# Fitting a helical minibinder to a Spirochaetota transcriptional regulator

The target is a transcriptional regulator from Spirochaetota, possibly just one domain of it. Its site is mostly helical and largely hydrophobic, and a 64-residue minibinder lays two helices across it.

Target sequence: MSDESNEQYNYKNYDSILNSPIRLAIMSLLLGSGEAEFTFIRDSIGATDGNLSRHLAKLEEEKLIEVRKEFEGKKPVTWQKLTPEGKDALYAYLAKLEKLIASVKK

Starting binder: ESEESEEEKIEALSRFVRNVDEFEETMARFAEKNLGGGEFAEALEKLRERFEYLKKAAEEALEQ

Predicted complex (target, then binder):
Amino acid sequence: MSDESNEQYNYKNYDSILNSPIRLAIMSLLLGSGEAEFTFIRDSIGATDGNLSRHLAKLEEEKLIEVRKEFEGKKPVTWQKLTPEGKDALYAYLAKLEKLIASVKK
Amino acid sequence: ESEESEEEKIEALSRFVRNVDEFEETMARFAEKNLGGGEFAEALEKLRERFEYLKKAAEEALEQ
Repeated sequence: MSDESNEQYNYKNYDSILNSPIRLAIMSLLLGSGEAEFTFIRDSIGATDGNLSRHLAKLEEEKLIEVRKEFEGKKPVTWQKLTPEGKDALYAYLAKLEKLIASVKK
Repeated sequence: ESEESEEEKIEALSRFVRNVDEFEETMARFAEKNLGGGEFAEALEKLRERFEYLKKAAEEALEQ
């Protein structure tokens, strides 16, 4: 089981996802709020519906968030929540940056 | 074996510094619209402080 190329290479997959400022903001919002409804996120980050939808779909595809759909009366309402893997990805992204900074400083 | 991973690290750090600037603009909107205080505001502020610290450290590393 040796190091087989380092655990740090897994950070690159999350890099491409979290290098988007808007996706980073979405993840940070959900870390603080726990769960949030689509229009709340949209208004909080200043995104259009289509733009937010594409970012949420990417995060869901990567299993970093979970989407729950329900109805309030006849109106559909969608809720987004950070998964445990999403929390881990955000913290791993920060840890990778700390290591990256240290490696460049030398 | 290749050395481009070092230069890719430098570019990744530069991109992070730029991304934090846009992130901060978005977080300022959060503060105006969504935060009157409470647990959400505190959690978000701690995260913003962590990002600001990392940005400063990255800037220093890139200039050294």

Every structure here, and every verdict on binding, comes from computation rather than measurement. Each round mutates the running best, initially the starting binder. Residues belong to the binder unless marked as the target's.

## The first helix and its flanks

Round 1. L13 touches target L100, I101 and V104, while K33 hydrogen-bonds to the backbone of target D43. What does L13V+K33Y+N34Y+E60W do?

Prediction: It binds worse in the model. V13 falls short of target V104 and Y33 loses the hydrogen bond, either of which could matter.

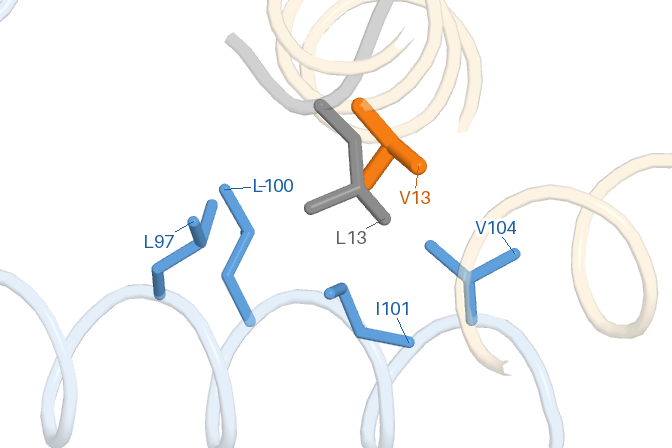
L13V near target L100, I101 and V104, with the old side chain gray, the new orange and target residues blue. Dashes in these pictures mark polar contacts in a single prediction; only those that persist from model to model count as bonds in the text.

Round 2. T26 rests on target A25 and I45, and A61 on target V104 and K105. How about L13R+T26L+A61P?

Prediction: Binding is far less likely, and no reliable placement emerges. Arginine's charge probably suits L13's hydrophobic surroundings poorly.

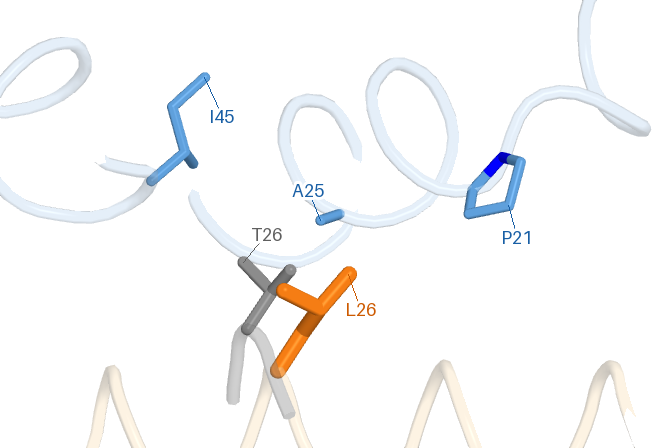
T26L beside target P21, A25 and I45.

Round 3. R29 grazes target S44, I45 and G46, while E39, Y53 and E63 have no lasting contacts. Does R29E+E39D+Y53R+E63K matter?

Prediction: It is expected to weaken binding. R15 leaves target N19, but contacts at the mutated positions offer no explanation.

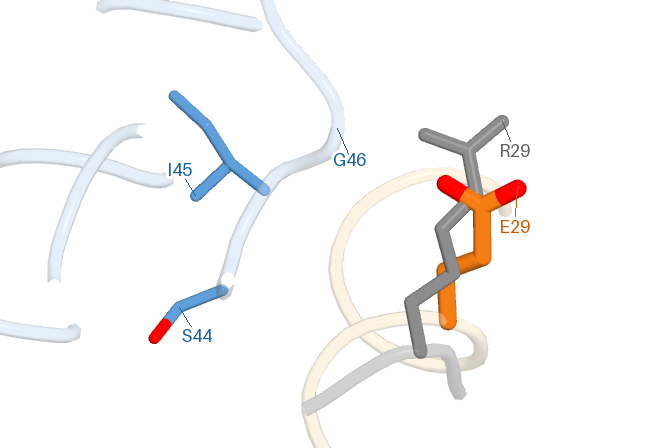
R29E beside target S44, I45 and G46.

## The middle of the interface

Round 4. F30 covers target A25, L29, S44 and I45, and R50 forms a salt bridge with target E98. What follows from R29H+F30H+R50S+A58K?

Prediction: The variant is predicted to bind far worse, with no trustworthy pose. Losing both a hydrophobic ring and a charge pair may be responsible.

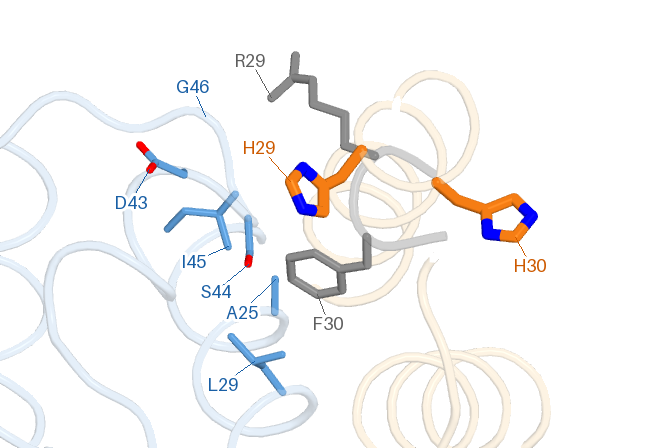
F30H and R29H, overlaid on the earlier pose, near target A25, L29, S44 and I45.

Round 5. F23 contacts target L24, A25 and S28, and L44 brushes that same serine. Where does F23Q+T26S+L44F land?

Prediction: Modelled binding is about the same, so the running best stays. Q23 keeps only target L24, while S26 hydrogen-bonds to the backbone of target I45, perhaps compensating.

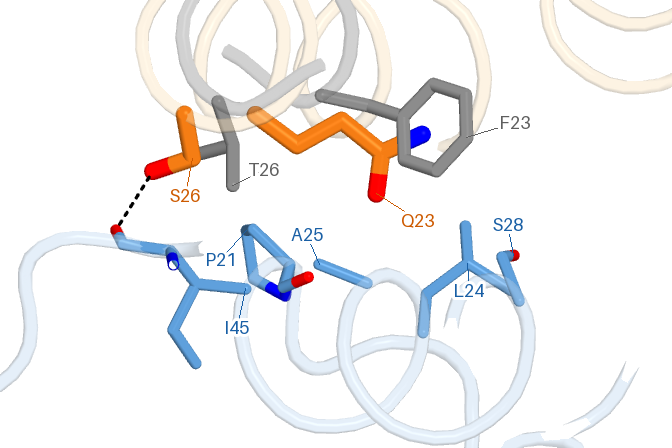
F23Q and T26S near target L24, A25, S28 and I45.

Round 6. Binder N19 hydrogen-bonds to the backbone of target N19, and A58 meets target I101. What of N19F+F23V+A58V?

Prediction: It is far less likely to bind, by the model, and its placement is uncertain. Phenylalanine cannot supply asparagine's hydrogen bond, and valine may crowd position 58.

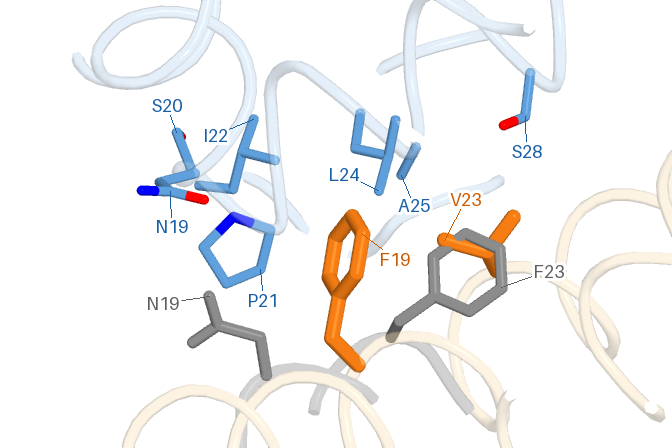
N19F and F23V near target N19, P21, L24 and A25.

Round 7. F16 lies against target Y93 and L97, and R15 against target N19. How does R15T+F16N+N19L+R50L fare?

Prediction: Computed binding weakens greatly, leaving no dependable structure. Aromatic packing and polar pairing are probably lost together.

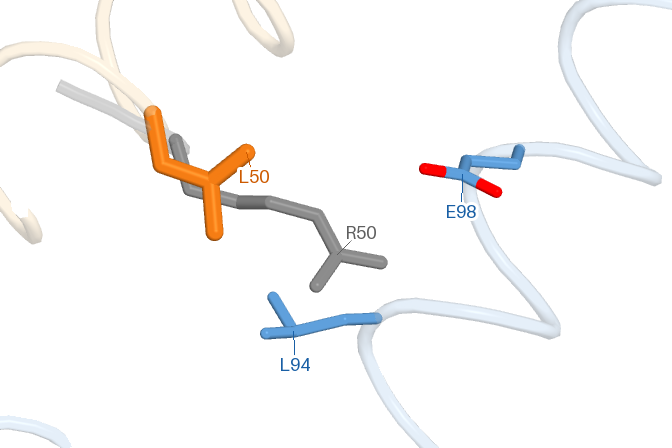
R50L, overlaid on the earlier pose, near target L94 and E98.

## Along the target's C-terminal helix

Round 8. K9 touches target L100 and V104, and L54 touches target L94 and E98. What happens with K9L+R29M+L54R?

Prediction: This is predicted to bind far worse, without a settled pose. Despite the nearby glutamate, position 54 may need hydrophobic packing more than charge.

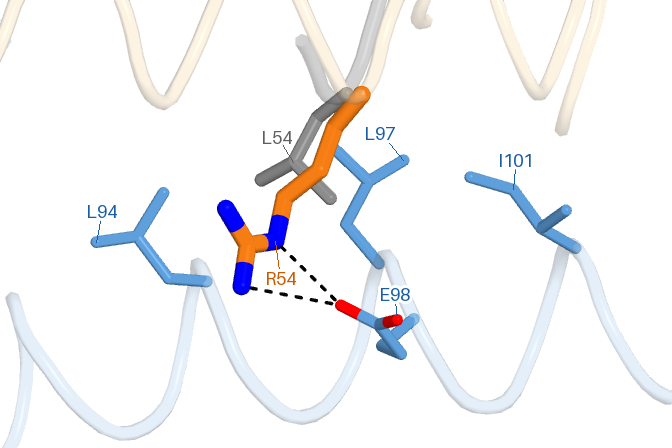
L54R among target L94, L97, E98 and I101.

Round 9. E22 contacts target P21, and M27 target S28. What comes of L13F+E22P+M27P?

Prediction: The model finds binding far less likely and no convincing complex. Two prolines at contact positions could distort the helix's binding face, obscuring any effect of F13.

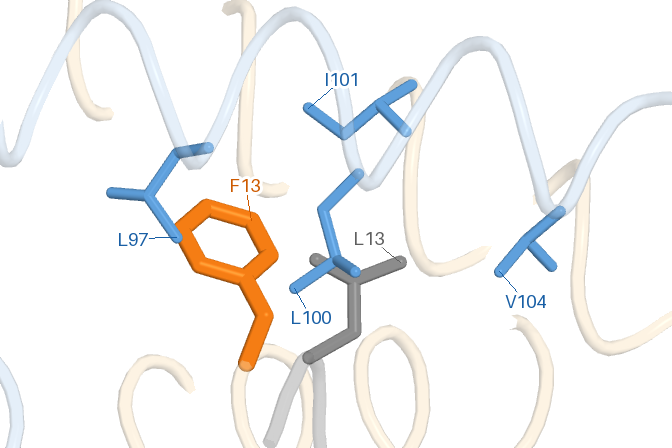
L13F, overlaid on the earlier pose, near target L97, L100, I101 and V104.

Round 10. F51 sits on target L24 and L94, while G36, in the loop, has no steady partner. What about K9A+G36K+F51M+A58S?

Prediction: It is predicted to bind better and becomes the running best. M51 keeps both partners. M27 gains target L29, F30 target F40, and A43 target L31, though some contacts lapse, including K33's hydrogen bond. Flexible methionine may let the helices resettle, but no mutation is isolated.

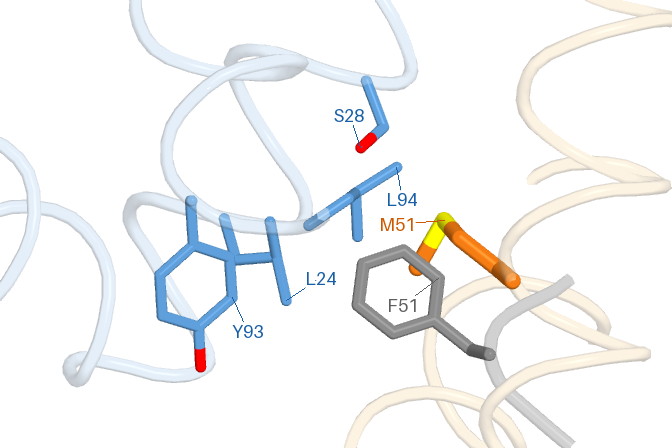
F51M among target L24, S28, Y93 and L94.

Round 11. E6 skims target V104, T26 meets target I45, and M51 holds target L24 and L94. How does E6L+T26S+M51F compare?

Prediction: Modelled binding weakens. L6 now rests on target V104, and the other two keep their partners, so contacts do not explain it. Methionine may suit position 51 better.

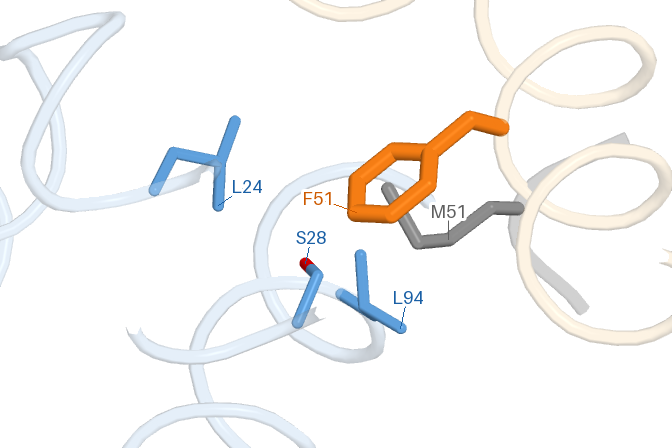
M51F beside target L24, S28 and L94.

## Around target P21 to G32

Round 12. F23 now leans on target S28, while E4 and binder F40 lack stable contacts. What does E4L+F23I+T26S+F40N bring?

Prediction: The set is predicted to strengthen binding and is carried forward. L4 reaches target L100, I23 meets target P21, L24 and A25, and N40 touches target G32. R29 also hydrogen-bonds to the backbone of target S44. The new aliphatic packing plausibly outweighs contacts lost by A9 and A61.

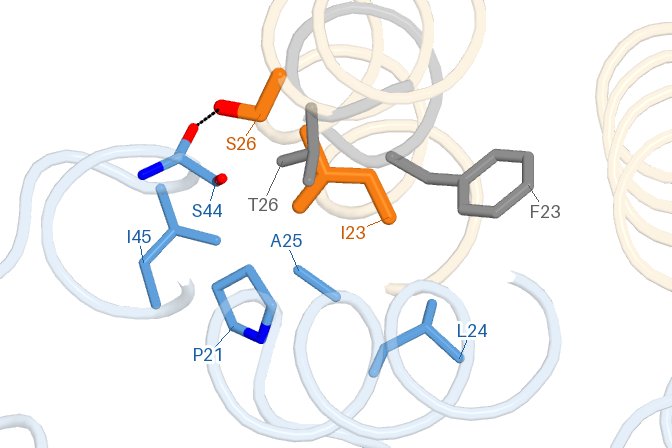
F23I and T26S near target P21, L24, A25 and I45, with the old binder overlaid on the new pose.

Round 13. L44 only grazes target S28 and G32, and neither E25 nor A28 steadily touches the target. What would you expect from E25P+A28N+L44F?

Prediction: It is more likely to bind, by the model, and takes over as the running best. F44 presses on target S28 and G32, A9 regains target L100, and P25 and N28 remain unengaged. The ring may fill space over small target residues, although round 5 included it without a gain.

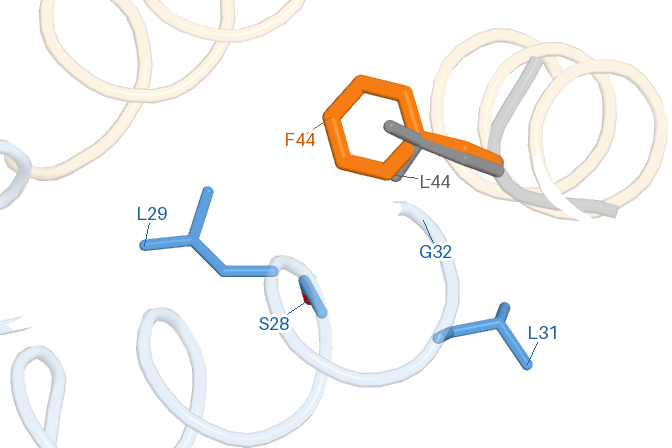
L44F near target S28, L29, L31 and G32.

## Across both binder helices

Round 14. F16 spans target Y93, L94 and L97, and I10 touches target V104. Where does I10W+F16H+A61Q+Q64W lead?

Prediction: To weaker computed binding. H16 retains only target L97, and L13 loses target V104. A smaller, more polar ring probably covers this patch less well.

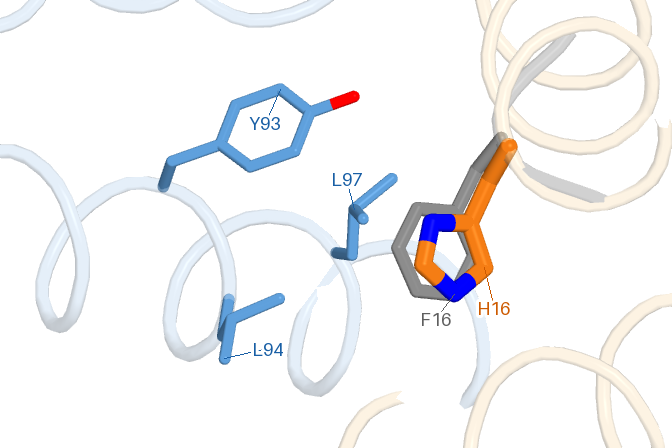
F16H beside target Y93, L94 and L97.

Round 15. F30 now covers target L29, G32, S33 and F40, and S58 abuts target I101. What is the effect of E22R+F30P+S58D?

Prediction: Binding is expected to be far worse, and no pose is credible. Proline removes a broad aromatic contact, and aspartate may be unwelcome against isoleucine.

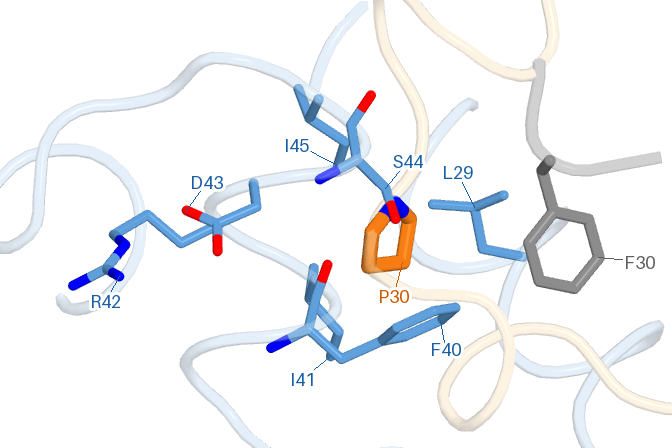
F30P, overlaid on the earlier pose, near target L29, F40, S44 and I45.

Round 16. R15 hydrogen-bonds to the backbone of target N19, A43 meets target L31, and L54 touches target L94, E98 and I101. And R15L+A43V+L54R+Q64M?

Prediction: The model rates it far less likely to bind and cannot place it reliably. L54R is again a suspect, alongside the loss of R15's polar side chain.

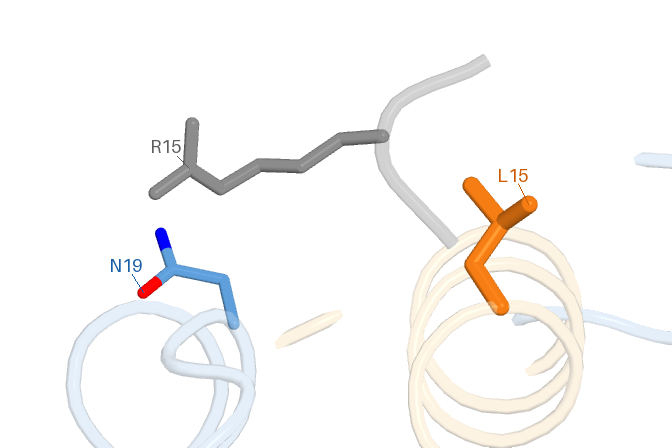
R15L, overlaid on the earlier pose, beside target N19.

Round 17. L4 and L13 share target L100, while R50 touches target L94 and pairs with target E98. How does L4F+L13M+S26L+R50W do?

Prediction: Computed binding is roughly unchanged, and the running best stands. F4 adds target K96, M13 keeps leucine's partners, and L26 meets target I45. W50 lies on target Y91, L94 and A95 and hydrogen-bonds to target E98, perhaps offsetting the lost salt bridge.

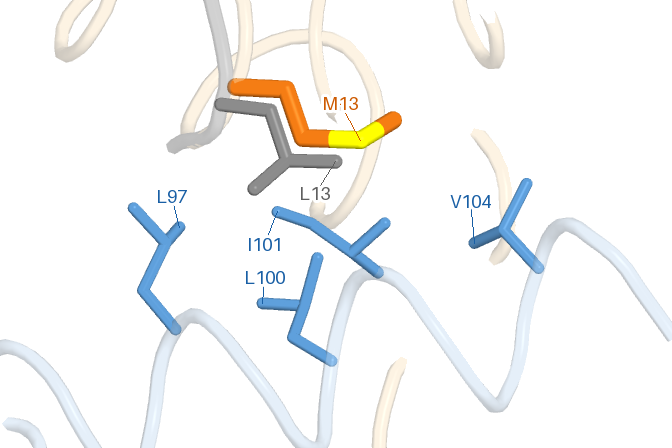
L13M among target L97, L100, I101 and V104.

## The whole interface

The overall best comes from round 13 and also carries the mutations of rounds 10 and 12. It is predicted to bind far better than the start, with a confidently modelled interface.

Final binder: ESELSEEEAIEALSRFVRNVDEIEPSMNRFAEKNLKGGENAEAFEKLRERMEYLKKASEEALEQ

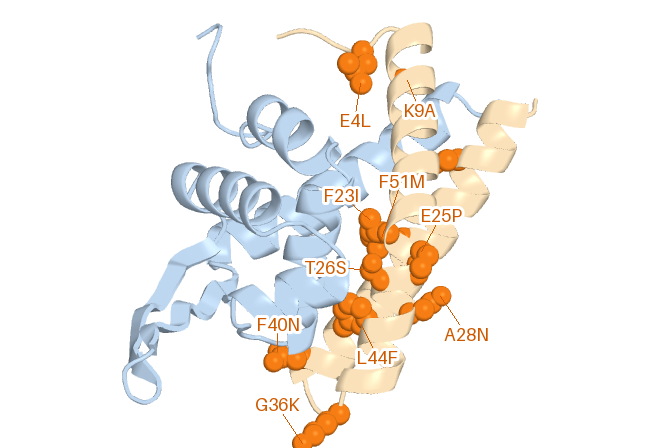
The final complex, with the target pale blue, the binder pale orange and side chains that differ from the start as orange spheres.

What does this target want? Mutations came in groups, so individual preferences are inferences. Along the target's C-terminal helix, the predictions favor hydrophobic side chains: leucine or methionine at binder position 13, phenylalanine at 16, methionine at 51 and leucine at 54, with a small residue at 58. Over target P21 to S33, they favor I23, F30 and F44.

Polar contacts border this core: binder R15 and N19 bond to the backbone of target N19, and position 50 appears to need a partner for target E98. The predictions argue against charge at 13, 54 or 58, polar replacements for F16 or F30, and proline at contact positions, although proline is tolerated at 25, off the interface.